# Mutating a nanobody against a bacterial DUF86 domain-containing protein

Target, a bacterial DUF86 domain-containing protein: MINKTLIKDRLVLLDNYLDALRSLASLPKNAFMSDKRNAAATESFLRRSLEAIFDIGRHILAKSGRMDMAAEYKAIAKGLEDIGVVDTALSEKLVQMAGYRNRLVHMYGIISDEELYDIITTELGDIREFIAAIKEYIN

Starting nanobody, numbered sequentially along the chain: QVQLVESGGGLVQPRGSLRLSCAASGFTSSIDWISWYRQAPGKEREMVSTIFFFRGPTNYSDSVKGRFTISRDNAKNTVYLHMNSLKPEDTAVYYCNAFVNDKQPWGQGTQVTVSS

Modelled complex:
């Protein structure tokens, strides 16, 4: 049985992380770049957001009898599509998010502050789409 | 299960060019990235270049920037390292390494020798 309380708790965390990212994205680029703490916070909130997304996805797959697709994040994205929680377009975005999370964890030392700023000023809508899809699924 | 096969190494004159290939097979999920590393005699293995299969710019070590170009052919699951303006210090065994299925398999290596 799906644990809606666990999912809602993760959605609250995700909303909070998204709010922090939007606050960082509201800075002009030169202000963002002038304080290295901005990039560090961006990296942390992005990584935590992506981890929360896939924690939610893993839980749904586990309770839907699809633990076979919960072993790694790209599989979770496809599993959510297979059981109809997300459509193909959102599944493809989730695969991109999975790849980016792996970069943040394993290759973050070569991710520039400029790339982090570009992500949070241009790509946060995908996170909102995921939130909307999950809210619809658990309603 | 994942296999990486390097090819294209050889003997080349200084200021010459060479193209290395890394053919990947045997994976069940998408490759996250492929990196080229090199190891010269008596030195530690060092990263040369990385190409991300998802979001991310190509990356180069300072010693090869402007001379080497990494690229991929999506149809062949093959990554190339185009090496131009080669120098004797580029002499090394070149290895490809992938991040895929949360593992980091290595290829067997291909020797590049730049004679002075």
């Amino acid at each position: 049985m799906i644990n809606k309380t666990l999912i809602k708790d993760r959605l609250v965390l995700l909303d909070n992380y998204l709010d922090a990212l939007r606050s960082l994205a509201s800075l002009p680029k030169n202000a963002f770049m002038s304080d290295k703490r901005n990039a560090a916070a961006t990296e942390s909130f992005l990584r935590r957001s992506l981890e929360a997304i896939f924690d939610i996805g893993r839980h749904i797959l586990a309770k839907s009898g699809r633990m076979d697709m919960a072993a790694e994040y790209k599989a979770i994205a496809k599993g959510l599509e297979d059981i109809g929680v997300v459509d193909t377009a959102l599944s493809e975005k989730l695969v991109q998010m999975a790849g980016y999370r792996n970069r943040l964890v394993h290759m973050y030392g070569i991710i520039s502050d400029e790339e982090l700023y570009d992500i949070i000023t241009t790509e946060l809508g995908d996170i909102r789409e995921f939130i909307a899809a999950i809210k619809e699924y658990i309603n | 299960q994942v296999q990486l096969v390097e090819s294209g190494g050889g003997l080349v004159q200084p200021r010459g060019s060479l193209r290395l290939s890394c053919a990947a097979s045997g994976f069940t999920s998408s490759i996250d990235w492929i990196s080229w590393y090199r190891q010269a005699p008596g030195k530690e293995r060092e990263m040369v270049s990385t190409i991300f299969f998802f979001r991310g710019p190509t990356n180069y070590s300072d010693s090869v920037k402007g001379r080497f170009t990494i690229s991929r052919d999506n149809a062949k699951n093959t990554v190339y390292l185009h090496m131009n303006s080669l120098k004797p210090e580029d002499t090394a065994v070149y290895y490809c390494n992938a991040f895929v299925n949360d593992k980091q398999p290595w290829g067997q290596g291909t020797q590049v020798t730049v004679s002075s």

All structures and effects on binding were computed, not measured.

## Step 1: Asp32→Thr and Gly56→Asp

The nanobody's Asp32, in CDR1, formed a salt bridge with target Lys74 and a hydrogen bond with Asn102, while Gly56 in CDR2 only grazed target Arg103 and Glu115. With Asp32→Thr and Gly56→Asp, predicted affinity was far lower than at the start.

The complex could not be modelled reliably. Losing the salt bridge or placing an acid near target Glu115 may have been responsible.

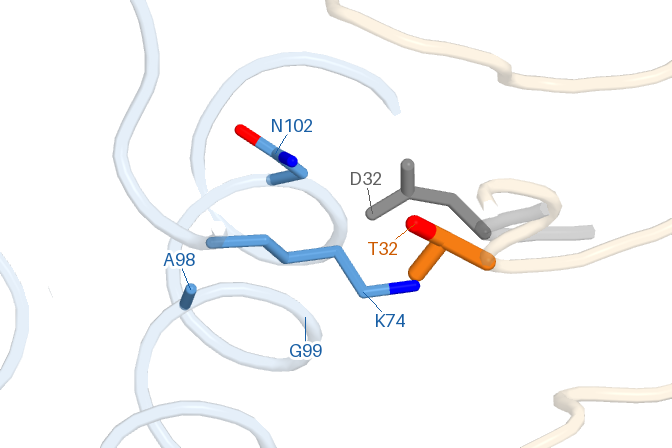
Asp32→Thr near target Lys74 and Asn102, with the old side chain gray, the new one orange and target residues blue. In every panel, a dashed line is a polar contact in that particular model; the text goes by what most predictions agree on, which may be fewer bonds.

## Step 2: Ser30→Gly and Arg55→Gln

Ser30 in CDR1 rested against target Lys74. Arg55 in CDR2 contacted target Tyr100, Arg103 and Ile119 and paired with Glu123. Mutating them to glycine and glutamine reduced predicted binding, so the starting design remained the running best.

Both new residues made backbone hydrogen bonds, but these probably could not make up for the lost packing and salt bridge.

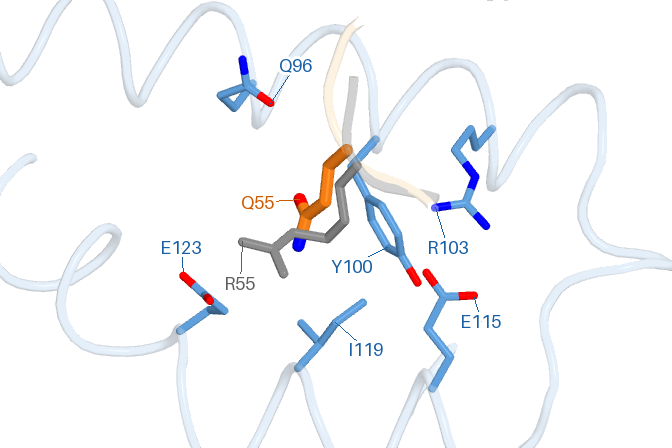
Arg55→Gln among target Gln96, Tyr100, Arg103 and Glu123.

## Step 3: Ser29→Tyr and Asn101→Gly

Ser29 in CDR1 hydrogen-bonded to target Glu72, which Asn101 in CDR3 scarcely reached. Together, Ser29→Tyr and Asn101→Gly were predicted to be beneficial and were carried forward.

Tyr29 lay across target Glu72, Lys74, Ala75 and Lys78, while Gly101 stayed peripheral. The nanobody's Ser30 and Asp102 also gained hydrogen bonds. Broader packing by the ring may have helped, as may a more flexible CDR3.

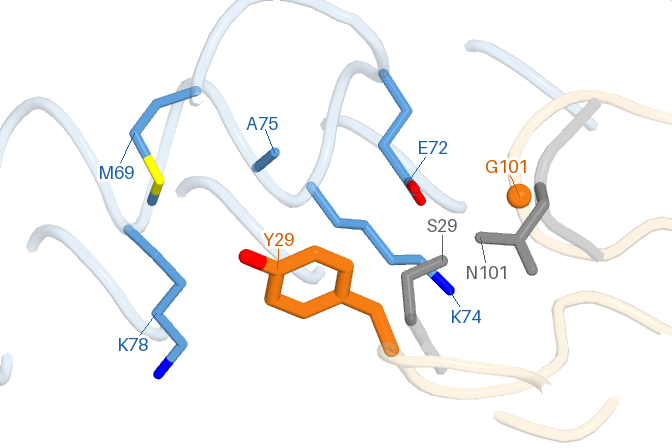
Ser29→Tyr and Asn101→Gly near target Glu72, Lys74, Ala75 and Lys78.

## Step 4: Pro57→Phe and Val100→Asp

Pro57 in CDR2 brushed target Arg103 and Glu115, and Val100 in CDR3 had no lasting contact. Predicted binding improved with Pro57→Phe and Val100→Asp, giving a new running best.

Phe57 settled against target Arg103, Glu115 and Ile119, and Asp100 made a backbone hydrogen bond with target Lys74. Either addition could have outweighed the contacts lost elsewhere, including that of Tyr29 with target Lys78.

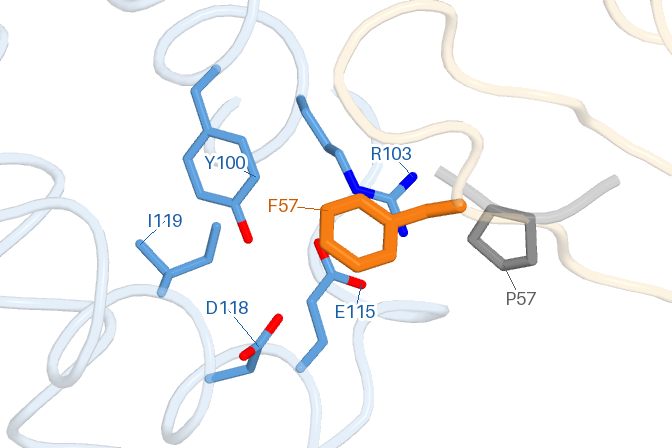
Pro57→Phe beside target Arg103, Glu115 and Ile119.

## Step 5: Asp32→Ser

Asp32→Ser changed only the nanobody acid that bonded to target Lys74 and Asn102. It was predicted to be strongly deleterious and was dropped.

Ser32 hydrogen-bonded to the lysine, but the salt bridge and the bond to the asparagine were gone. A neutral hydroxyl appeared to be a poor substitute for a carboxylate facing a positive charge.

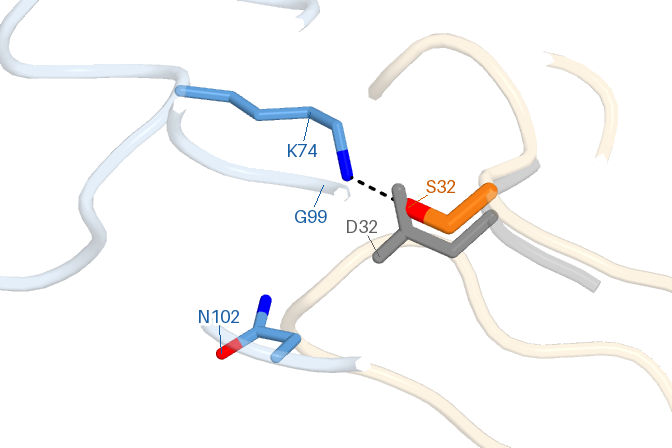
Asp32→Ser near target Lys74, Gly99 and Asn102.

## Step 6: Phe99→Met and Asp100→Leu

In CDR3, Phe99 leaned on target Asn102, and Asp100 held its backbone bond with target Lys74. The variant carrying Phe99→Met and Asp100→Leu had lower predicted affinity than the running best and was set aside.

Met99 reached target Asn102 and His106, but Leu100 found no stable partner. The missing backbone bond was a plausible cause, though the methionine could also have contributed.

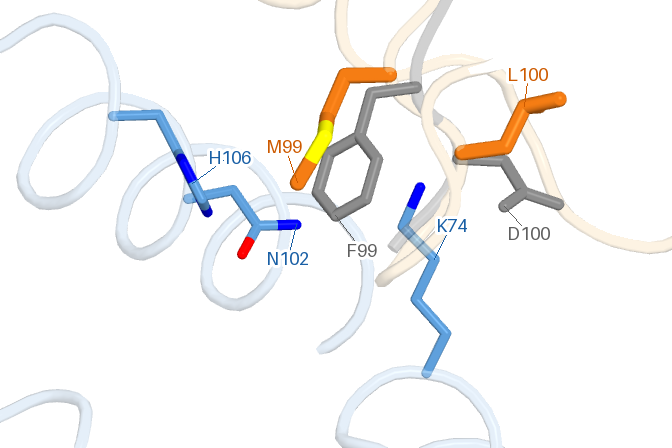
Phe99→Met and Asp100→Leu with target Lys74, Asn102 and His106.

## Step 7: Tyr29→His and Phe54→Ser

The nanobody's Tyr29 covered target Glu72, Lys74 and Ala75, and Phe54 in CDR2 met target Gln96 and Tyr100. Predicted binding was greatly reduced by Tyr29→His with Phe54→Ser, and neither was kept.

His29 retained only target Glu72, and Ser54 hardly reached target Gln96. Packing shrank at both sites, so the cost could not be assigned to either.

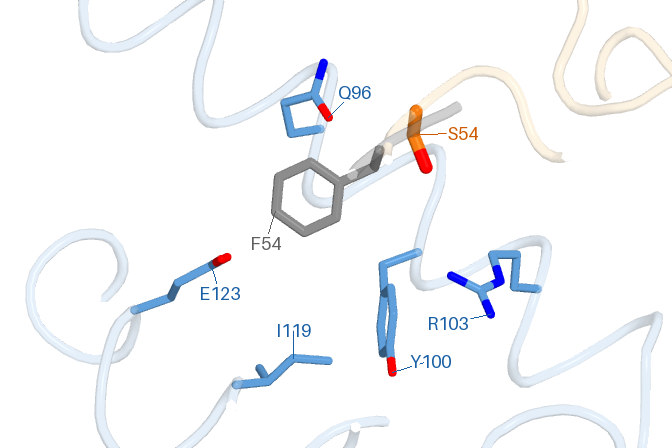
Phe54→Ser near target Gln96 and Tyr100.

## Step 8: Tyr29→Phe

Tyr29→Phe removed just the hydroxyl from the ring lying on target Glu72, Lys74 and Ala75. The mutation was predicted to be highly damaging, and tyrosine stayed.

Phe29 made no persistent contact with the target. The hydroxyl may have helped seat the ring on this charged surface, although no specific hydrogen bond from it was identified.

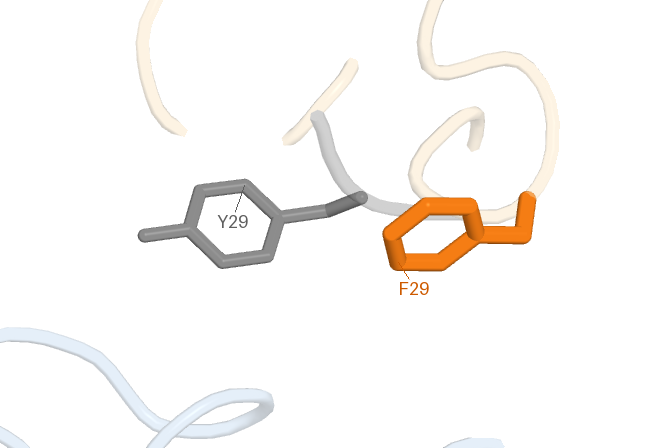
Tyr29→Phe, with the previous binder superimposed on the new pose and no target residue drawn.

## Step 9: Phe54→Tyr and Asp100→Gly

Phe54→Tyr added a hydroxyl to the ring touching target Gln96 and Tyr100, while Asp100→Gly trimmed the residue with a backbone bond to target Lys74. Predicted affinity was lower, and the running best stood.

Tyr54 kept the same partners, but Gly100 lost the bond. As in step 6, this suggested that aspartate helped hold CDR3 in a suitable shape, though neither step isolated it.

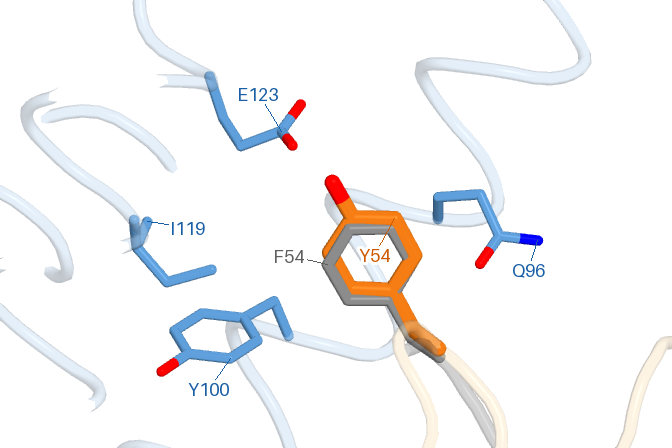
Phe54→Tyr beside target Gln96 and Tyr100.

## Step 10: Phe57→Arg and Asn59→Gly

In CDR2, Phe57 sat against target Arg103, Glu115 and Ile119, while Asn59 touched target Ile110 and hydrogen-bonded to its backbone. Combining Phe57→Arg with Asn59→Gly was predicted to be deleterious, so both were discarded.

Arg57 formed salt bridges with target Glu115 and Asp118 but left Ile119, and Gly59 lost the hydrogen bond. Salt bridges must compete with water, and these apparently did not repay the losses.

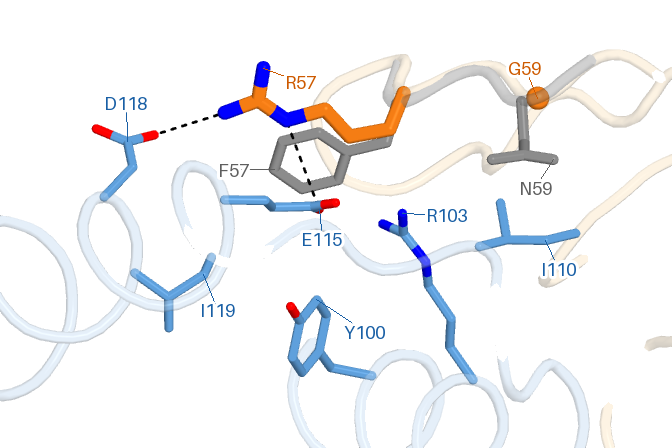
Phe57→Arg and Asn59→Gly with target Ile110, Glu115, Asp118 and Ile119.

## Step 11: Phe54→Pro

Phe54→Pro replaced the aromatic group resting on target Gln96 and Tyr100 with a small, rigid ring. It was predicted to be advantageous and joined the running best.

Pro54 touched only target Gln96, but the nanobody's Asn59 gained a hydrogen bond to target Arg103, and its Phe99 regained target His106. Because proline restricts the backbone, the benefit may have come from the shape of CDR2.

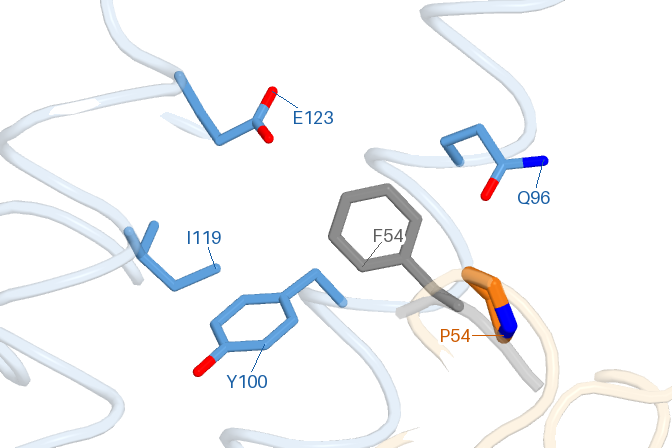
Phe54→Pro near target Gln96 and Tyr100.

## Step 12: Phe57→Gly

Phe57→Gly deleted the side chain spanning target Arg103, Glu115 and Ile119. This left predicted affinity much lower, and phenylalanine was retained.

Gly57 did not engage the target, and the nanobody's Tyr29 and Phe52 also lost packing. The ring probably both covered its own patch and steadied the wider interface.

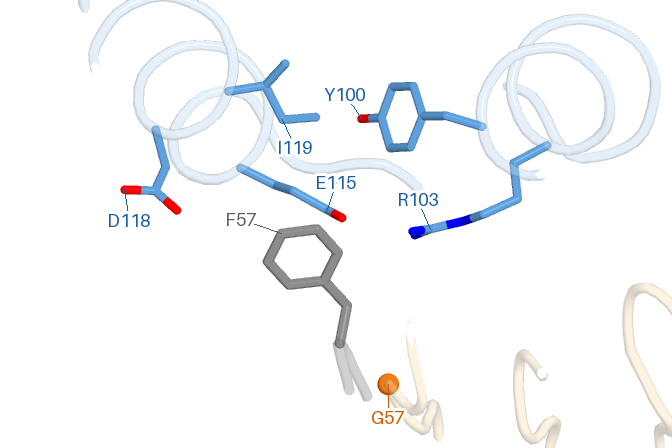
Phe57→Gly with target Arg103, Glu115 and Ile119.

## Step 13: Tyr29→Phe

Tyr29→Phe was next applied to the nanobody carrying Pro54, in which the tyrosine contacted target Glu72 and Lys74. Predicted binding was sharply reduced, leaving the running best in place.

No dependable binding geometry emerged, so contacts could not explain the result. It did agree with step 8 in pointing to a role for the hydroxyl.

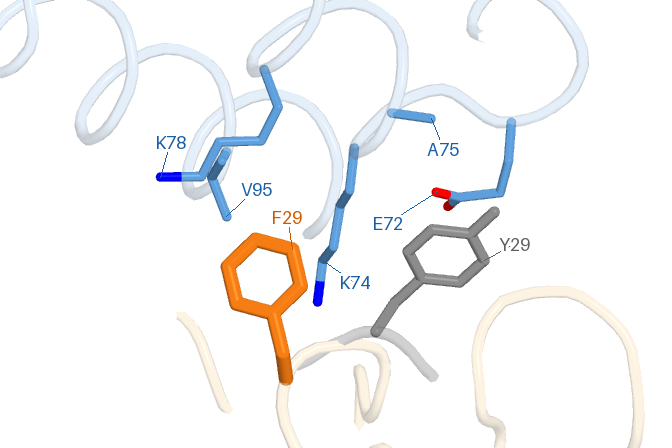
Tyr29→Phe with target Glu72, Lys74 and Ala75.

## Step 14: Phe52→Trp

Phe52 in CDR2 lay against Gly99, Tyr100 and Arg103 on a target helix. Enlarging it to tryptophan was predicted to be severely damaging, and the mutation was rejected.

Trp52 kept those partners, but the nanobody's Phe57 lost target Arg103 and its Phe99 lost target His106. The bulkier ring may have pushed other parts of the interface out of place.

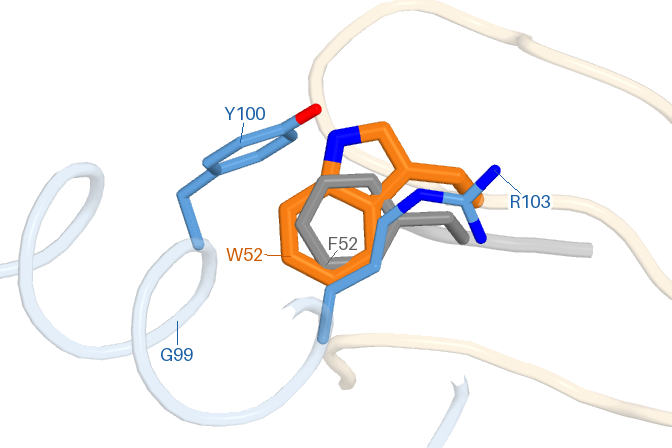
Phe52→Trp beside target Gly99, Tyr100 and Arg103.

## Step 15: Phe57→Tyr and Asn59→Met

The nanobody's Phe57 contacted target Arg103, Glu115 and Ile119, and its Asn59 hydrogen-bonded to target Arg103 and the Ile110 backbone. Phe57→Tyr with Asn59→Met gave far lower predicted affinity and was not carried forward.

Tyr57 hydrogen-bonded to target Asp118 but gave up Arg103 and Ile119, while Met59 made neither of the asparagine's bonds. Either loss could have accounted for the outcome.

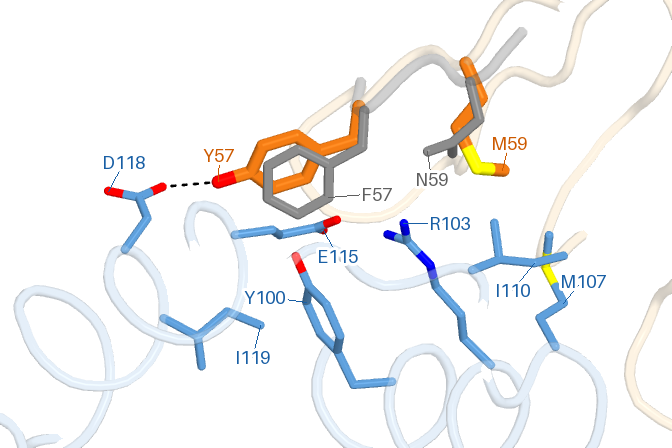
Phe57→Tyr and Asn59→Met among target Arg103, Ile110, Asp118 and Ile119.

## Step 16: Phe99→Thr and Gly101→Tyr

In CDR3, Phe99 rested on target Asn102 and His106, and Gly101 skimmed target Glu72, Lys74 and Asn102. Phe99→Thr and Gly101→Tyr were together predicted to be very deleterious and were dropped.

Thr99 barely reached the target, and Tyr101 added no stable contact. The nanobody's Asp32 and Asp100 also lost hydrogen bonds. Removing one ring or inserting the other may have shifted the loop.

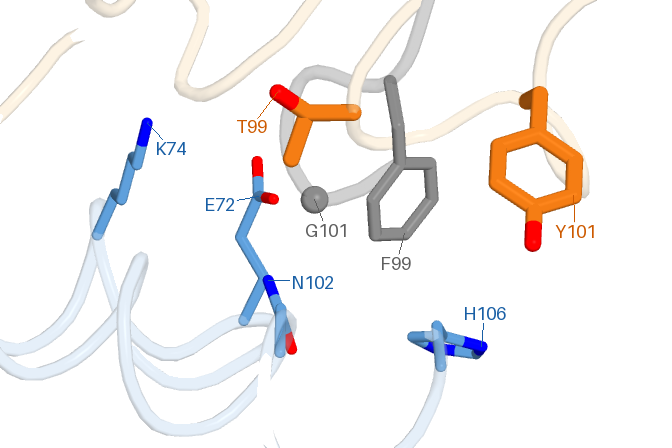
Phe99→Thr and Gly101→Tyr with target Glu72, Lys74, Asn102 and His106.

## The final design

The best design overall came from step 11 and carried Ser29→Tyr, Phe54→Pro, Pro57→Phe, Val100→Asp and Asn101→Gly. Its predicted affinity was far higher than that of the starting nanobody, and its interface was modelled with confidence.

Final sequence: QVQLVESGGGLVQPRGSLRLSCAASGFTYSIDWISWYRQAPGKEREMVSTIFFPRGFTNYSDSVKGRFTISRDNAKNTVYLHMNSLKPEDTAVYYCNAFDGDKQPWGQGTQVTVSS

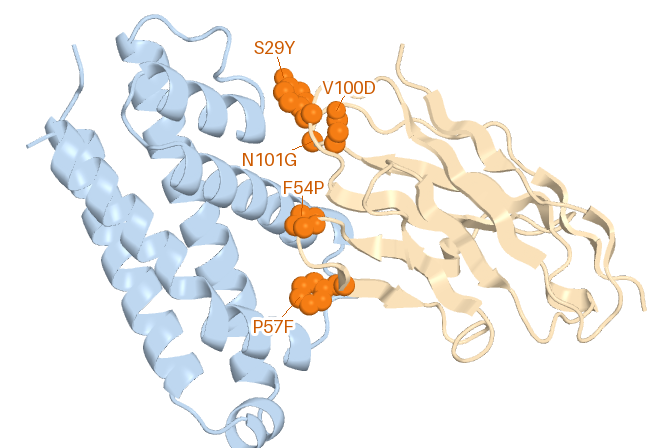
The final complex, with the target pale blue, the nanobody pale orange and the mutated side chains as orange spheres.

## What the predictions favor

Around target Lys74, the predictions favored an acid at nanobody position 32 and tyrosine at 29. Around target Arg103, they favored phenylalanine at nanobody positions 52 and 57, with a rigid proline nearby at 54. Single mutations supported each of these preferences.

Paired mutations gave less certain support to nanobody Arg55 facing the target's acids, Asn59 bonding to target Arg103 and Ile110, and Phe99 covering target Asn102 and His106, followed by Asp100 and a small Gly101. The nanobody's Trp33 and Thr50 both contacted target Met107 but were never varied.

The changes to avoid were neutralizing position 32, removing the hydroxyl at 29, enlarging 52 and stripping the ring from 57. Variants that gained polar contacts while giving up established packing and hydrogen bonds at 57 and 59 were also predicted to bind more weakly.